# What does this acyltransferase site ask of a binder?

What chemical problem does this site pose? The target is an acyltransferase from Bacillota, perhaps only one domain of it. Its helices offer a greasy face (Val17, Ile18, Leu21, Leu25) edged by positive charge (Arg24, Arg26, Lys27), while nearby strands and loops add Arg43, Lys70 and polar groups. A binder must bury the grease and still satisfy the charges. The structures and verdicts here are all computed; none is an experimental measurement.

Target sequence: MGLKRTIIAIKWFPSHVINLLTLRLRKINCGKGLSTHGTLFVRGTGTISIGENVSITSCRETNPIGGDVKTILFAKNNATITIGDNTGISNSALVAVDSIAIGNNVLIGGNCKIYDNDFHSLDFNERMGTVDLGVKHAPVVIKDGAFIGAHTIVLKGVTIGERSIVGAGSVVARSIPDYEIWAGNPAKFIKKVE

The binder is an 89-residue miniprotein, the first reference. Each mutant is compared with the current reference and replaces it only if it ranks better.

Starting binder sequence: MDIYELAESDDPEDFEEFKERVLDLLAEDDESAEEAEEAAQLYLRKRGRGPIPIEPLSEEDKAALRAMSPAEREELFLNVFGGPDDDDR

Modelled complex:
Amino acid sequence: MGLKRTIIAIKWFPSHVINLLTLRLRKINCGKGLSTHGTLFVRGTGTISIGENVSITSCRETNPIGGDVKTILFAKNNATITIGDNTGISNSALVAVDSIAIGNNVLIGGNCKIYDNDFHSLDFNERMGTVDLGVKHAPVVIKDGAFIGAHTIVLKGVTIGERSIVGAGSVVARSIPDYEIWAGNPAKFIKKVE
Amino acid sequence: MDIYELAESDDPEDFEEFKERVLDLLAEDDESAEEAEEAAQLYLRKRGRGPIPIEPLSEEDKAALRAMSPAEREELFLNVFGGPDDDDR
């Protein structure tokens, strides 16, 4: 290992150790080869599963494009978050009340927000009650090989197809077929992936 | 104050003591780790959170936990159990 790689390893070793102990103490299933830089923000009592050779950044210094945020893994209650093999996630929030399934070989750019729920009811009277009971949710799926551009919001019930690409700064409100490029707010079809 | 009374306290100073005692116990023997898990489940239940099963640490991981700074231990505790005011439900 060269001097530059040794210096980088020393800098991030403390946060990586905290992350590994977090995963071990919480019995989070994690494959070999996990690479982390910056402390993860892990919350909730749900299930988290991480595949092999996953890379996660969680600080502004490793991904300045992603802004000043940590990577959030928040599986509420009995929700599930699954991250497949060889996937990279940069300074992004995954907040599940149902399920978020990230496939293999996925790249999630900095400061993405992946939410399988609305957080609050769309109905005024339900939102103003003691407990916000009308919160809608639906699973989010990001299939293998997808590339999610930085600063993208993925809304509940969306499936992003295999090897599809979402342009930076998009809001994905509808499912994207396999092998397509979408962008915008709301994201719309641009072209097919070559 | 015993660890179970600390688990139920809303005093910030009691939380700091609780956090450190739980982490110390997790880094000791298996009986101590079981005590820490029981106290942690009480801490979670008082705050409306579901149980979080705790995996016993290897001797290597116990040594790593003992070597952590106070700030690192706090980050670990918060990631495993959540903070006293977190809304994790």

## 1. G50K/L65I

What happens when binder Gly50, in a loop, becomes lysine and binder Leu65, in helix 4, becomes isoleucine?

Result: The mutant ranks better and becomes the new reference, carrying both mutations. Gly50 only grazes target Thr45; Lys50 packs against it and hydrogen-bonds to the Asn77 backbone and to Asn78. Residue 65 stays at the edge of target Leu21. A long polar side chain probably helps where glycine has none, though the pair is not separated.

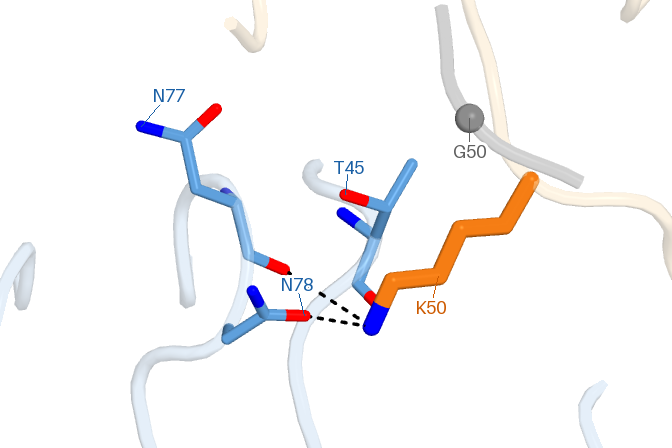
Close-up of G50K with target Thr45, Asn77 and Asn78; the old side chain is gray, the new one orange and the target's residues blue. These views use one predicted model apiece and draw its polar contacts as dashes; the text goes by what most predictions agree on, which may be fewer bonds.

## 2. L76Y/L78R

Can helix 5 of the binder take tyrosine at Leu76 and arginine at Leu78?

Result: This mutant ranks far worse, so the reference stays. In the reference, Leu76 packs on target Leu21, and the backbone of Leu78 hydrogen-bonds to target Arg43. Neither new side chain is placed reliably by the model, so its contacts cannot be read. Possibly both positions suit leucine's compact, nonpolar shape.

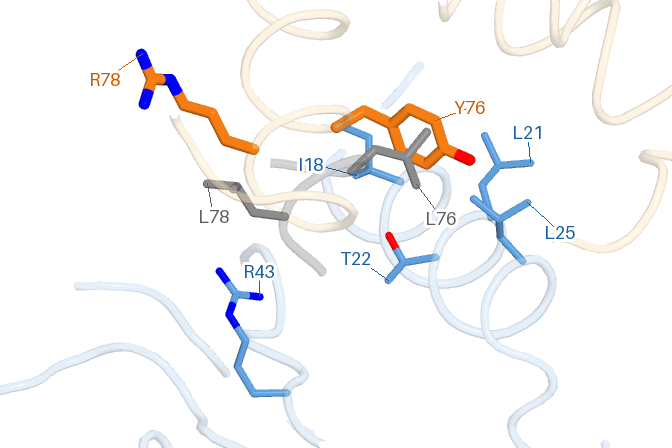
Close-up of L76Y and L78R with target Ile18, Leu21, Thr22, Leu25 and Arg43.

## 3. E75L/L78Y

Does helix 5 gain from a greasier residue at Glu75 and an aromatic one at Leu78?

Result: The mutant is a poorer predicted binder, and the reference is unchanged. Glu75 hydrogen-bonds to target Thr39 and forms a salt bridge with target Lys70; Leu75 keeps only the packing on Thr39. Tyr78 loses the backbone bond to target Arg43. Losing a charge partner for Lys70 may contribute, but the two mutations come together.

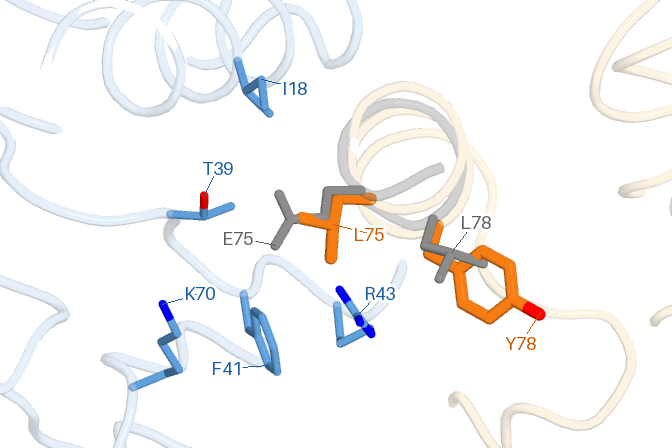
Close-up of E75L and L78Y with target Ile18, Thr39, Phe41, Arg43 and Lys70.

## 4. L78Q/G82Q

What if glutamine replaces both Leu78 in helix 5 and Gly82 in the loop after it?

Result: The calculation disfavors this mutant, and the reference stays. Gln78 keeps its backbone bond to target Arg43, and Gln82 packs on that same arginine, which Gly82 hardly meets. Lys50 loses its bond to the Asn77 backbone. The added contact does not pay off; perhaps position 78 needs a nonpolar side chain.

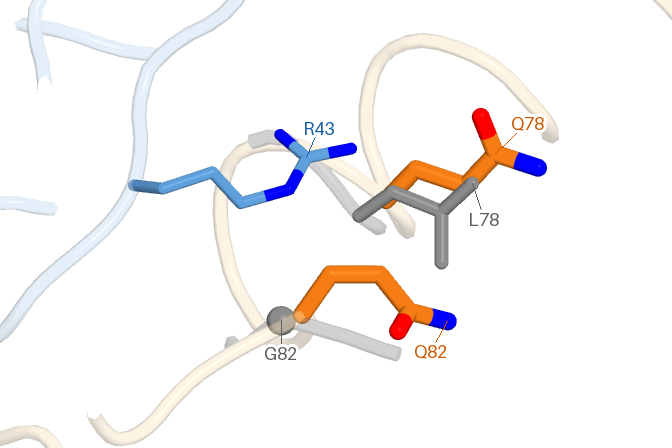
Close-up of L78Q and G82Q with target Arg43.

## 5. I65V/L76I

How do two small changes among greasy residues fare, valine at Ile65 in helix 4 and isoleucine at Leu76 in helix 5?

Result: The mutant underperforms in silico, leaving the reference in place. Yet Ile76 packs on target Ile18 as well as Leu21, and Val65 remains peripheral. Lys50 again loses its bond to the Asn77 backbone. The contacts do not clearly explain the drop; a change of side-chain shape may matter.

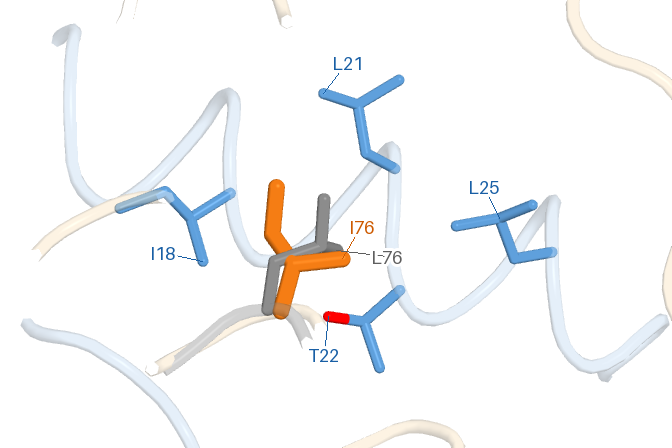
Close-up of L76I with target Ile18, Leu21, Thr22 and Leu25.

## 6. D87K/R89Y

Does the binder's C-terminal loop benefit from lysine at Asp87 and tyrosine at Arg89?

Result: The mutant ranks level with the reference, which is kept. Arg89 only skims target Lys76 and Asn77, whereas Tyr89 packs on target Arg43 and Gly44. Lys87 makes little contact, as Asp87 does. The new aromatic packing brings no predicted gain, perhaps because this tail matters little.

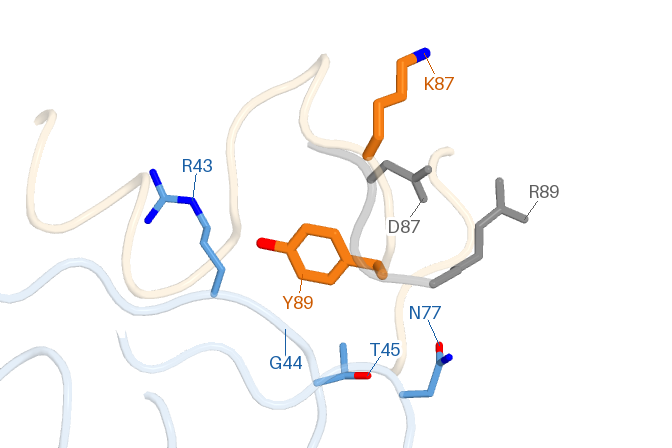
Close-up of D87K and R89Y with target Arg43, Gly44, Thr45 and Asn77.

## 7. L78H/D86E

What do histidine at Leu78 in helix 5 and glutamate at Asp86 in the following loop do?

Result: The mutant is predicted to bind worse, and the reference stands. His78 retains the backbone bond to target Arg43. Glu86 keeps the salt bridge Asp86 makes with that arginine and also packs on it. With those contacts intact, the likelier problem is polar histidine replacing greasy leucine, though D86E is not tested alone.

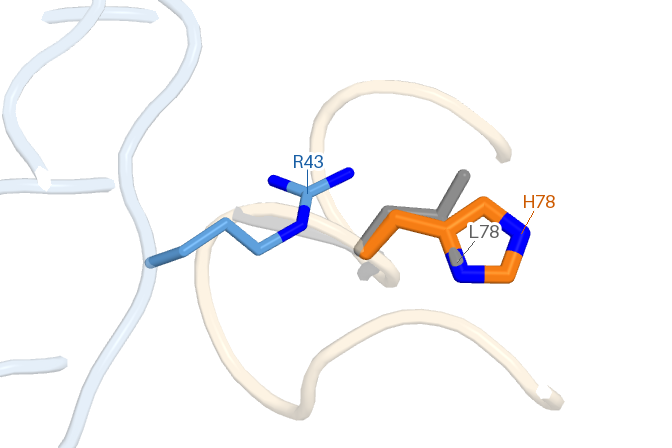
Close-up of L78H with target Arg43.

## 8. P53T/D61E

How does the binder respond to threonine at Pro53, in a loop, and glutamate at Asp61, in helix 4?

Result: The mutant outperforms the reference in silico and replaces it, so both mutations are carried forward. Pro53 only brushes target Leu25 and Lys27; Thr53 hydrogen-bonds to Lys27, through its backbone and otherwise. Glu61 preserves the packing on target Leu21 and Arg24 and the salt bridge with Arg24. Threonine's hydroxyl, absent from proline, may help, but the pair shares the credit.

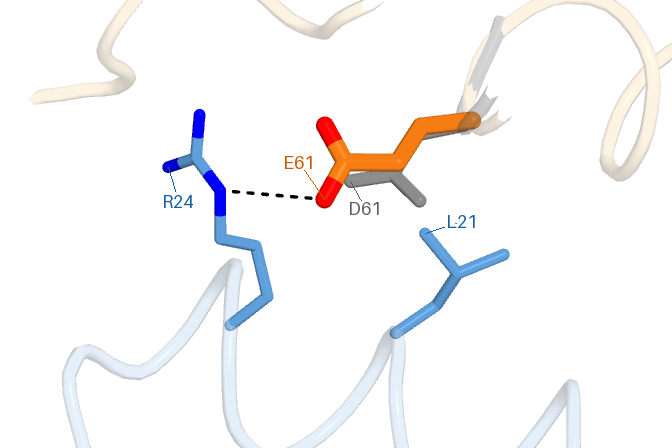
Close-up of D61E with target Leu21 and Arg24.

## 9. E72A/E75Q

Are the charges of Glu72 and Glu75 in helix 5 needed, or will alanine and glutamine do?

Result: The calculation finds no real difference, and the reference is retained. Ala72 still packs on target Ile18. Gln75 still packs on target Thr39 but loses the hydrogen bond there and the salt bridge with Lys70. The Leu78 backbone bond to Arg43 also disappears. Glutamine's polarity may be enough at 75.

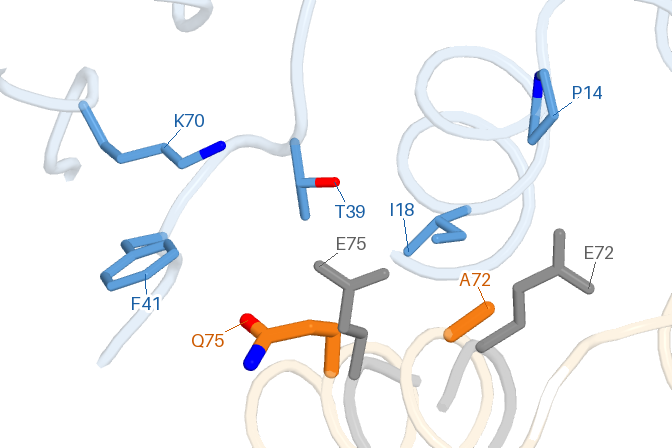
Close-up of E72A and E75Q with target Pro14, Ile18, Thr39, Phe41 and Lys70.

## 10. L25S/F81Y

What follows when two binder residues become more polar, Leu25 in helix 2 to serine and Phe81 in helix 5 to tyrosine?

Result: The mutant ranks worse, and the reference remains. Neither binder residue steadily touches the target before or after. Elsewhere, Glu55 stops packing on target Lys27 and Leu57 on target Arg24. An indirect effect through the binder's own fold is plausible, but the contacts do not prove it.

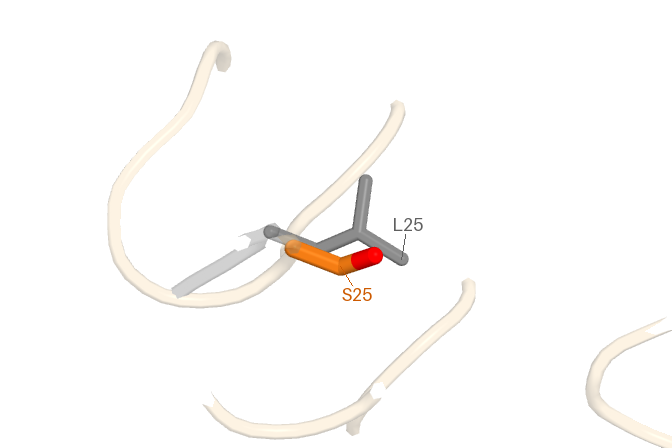
Close-up of L25S in the binder, with no target residue close enough to be drawn.

## 11. E72D/R89K

Do shorter or swapped side chains of the same charge matter, aspartate at Glu72 in helix 5 and lysine at Arg89 in the C-terminal loop?

Result: The mutant ranks about the same, so the reference is not replaced. Asp72 packs on target Ile18 just as Glu72 does, and residue 89 still only skirts target Lys76 and Asn77. Unchanged charge and contacts fit the unchanged ranking.

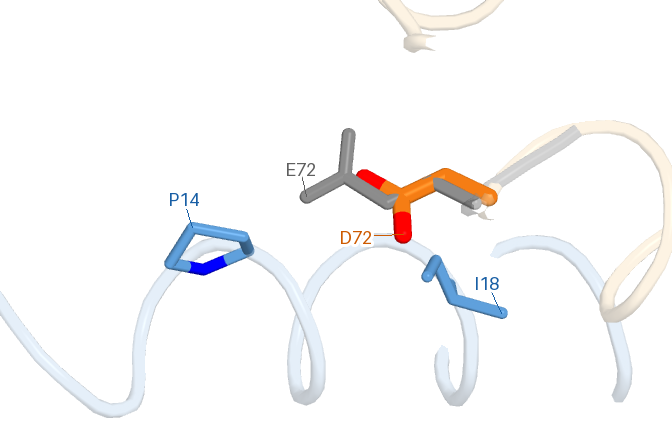
Close-up of E72D with target Pro14 and Ile18.

## 12. I52W/L76S

Can tryptophan at Ile52, in a loop, accompany serine at Leu76, in helix 5?

Result: The mutant is a poorer predicted binder, and the reference holds. Trp52 gains a hydrogen bond to the backbone of target Leu25. Leu76, however, packs on target Ile18 and Leu21, while Ser76 merely grazes Ile18 and Thr22. Serine is probably too small and polar to fill that greasy contact.

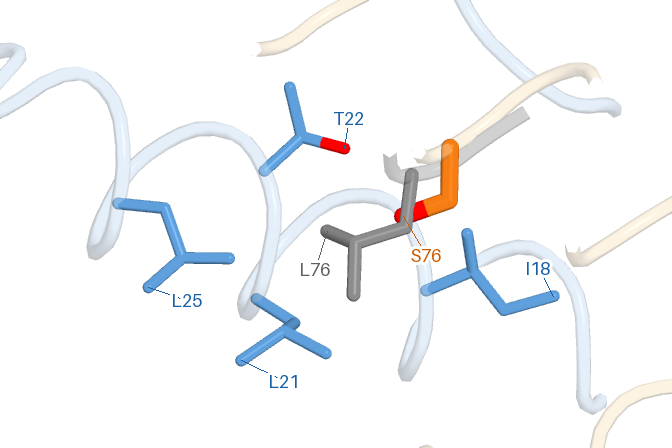
Close-up of L76S with target Ile18, Leu21, Thr22 and Leu25.

## 13. A64L/N79L

What if leucine replaces both Ala64 in helix 4 and Asn79 in helix 5?

Result: The calculation disfavors the mutant, and the reference stays. Leu64 now packs on target Val17. Asn79's side chain hydrogen-bonds to the backbone of target Leu40 and Val42; Leu79 loses those bonds and packs on Phe41 instead. Its backbone still bonds to Arg26. A nonpolar side chain cannot replace the lost polar bonds, a likely cause.

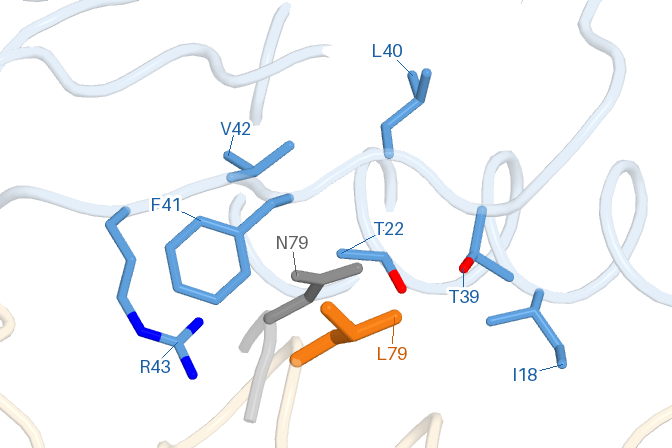
Close-up of N79L with target Ile18, Thr22, Thr39, Leu40, Phe41, Val42 and Arg43.

## 14. K50R/M68L

Are arginine at Lys50 and leucine at Met68, both in loops, fair substitutes?

Result: The mutant performs on a par with the reference in silico, and the reference is kept. Arg50 maintains packing on target Thr45 and the bond to Asn78, adding one to the Thr45 backbone. Leu68 packs on target Ile18, as Met68 does. Similar chemistry at both positions probably explains the tie.

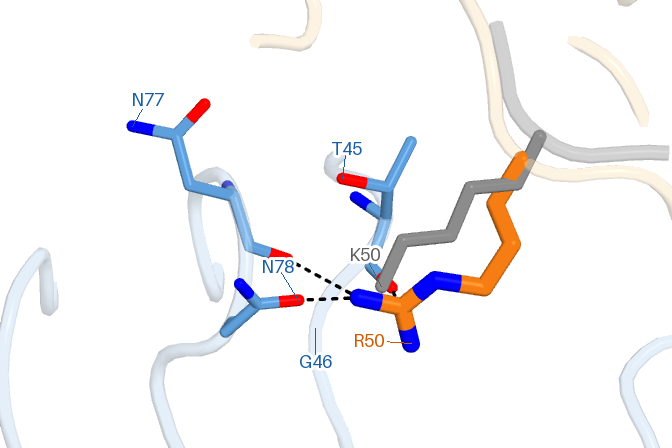
Close-up of K50R with target Thr45, Gly46, Asn77 and Asn78.

## 15. L57Q/E75V

How does the binder fare with glutamine at Leu57, in a loop, and valine at Glu75, in helix 5?

Result: The mutant ranks far worse, and the reference is unchanged. Leu57 packs on target Arg24, but Gln57 only brushes it. Val75 still packs on target Thr39, yet loses the hydrogen bond there and the salt bridge with Lys70. Losing polarity at 75 may hurt, but the share due to each mutation is unknown.

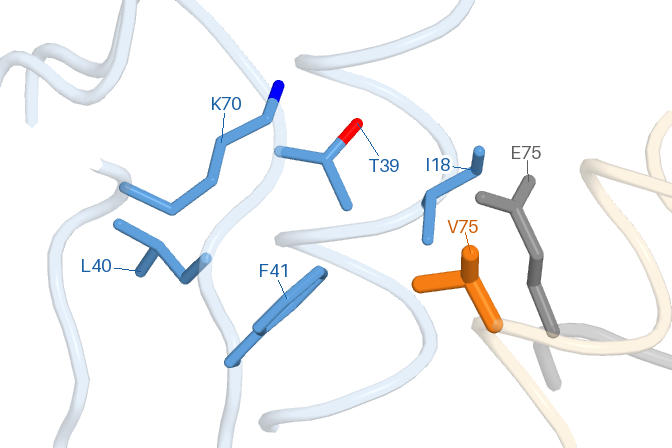
Close-up of E75V with target Ile18, Thr39, Leu40, Phe41 and Lys70.

## What does this target want from a binder?

The best-ranked design is the P53T/D61E mutant, which also carries G50K/L65I. It is predicted to bind better than the starting binder.

Final binder sequence: MDIYELAESDDPEDFEEFKERVLDLLAEDDESAEEAEEAAQLYLRKRGRKPITIEPLSEEEKAAIRAMSPAEREELFLNVFGGPDDDDR

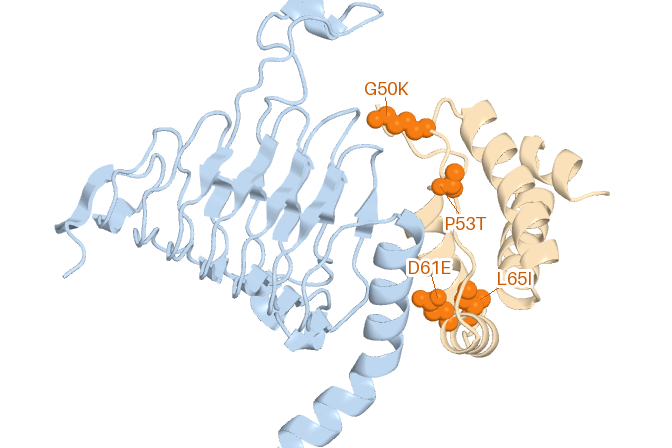
The whole final complex, with the target pale blue, the binder pale orange and the side chains that differ from the start as orange spheres.

For the greasy helix face, the predictions favor leucine at 76: tyrosine, isoleucine and serine all appear in mutants that rank worse. Leucine also looks best at 78, although its backbone bond to target Arg43 is not a reliable guide to rank. Position 72 is tolerant, and methionine or leucine serves at 68.

For the polar rim, the predictions favor asparagine at 79, a long, positively charged side chain at 50, and glutamate or glutamine at 75, where leucine and valine accompany losses. Threonine at 53 and an acid at 61, facing target Lys27 and Arg24, belong to the best design, though their separate contributions are unknown.

What is best avoided? The predictions speak against polar or aromatic replacements at 78 and greasy ones at 75 and 79. They also advise caution with glutamine at 57 and with changes at binder residues 25 and 81, which lie away from the target. Because every mutant pairs two mutations, these remain leanings, not proofs.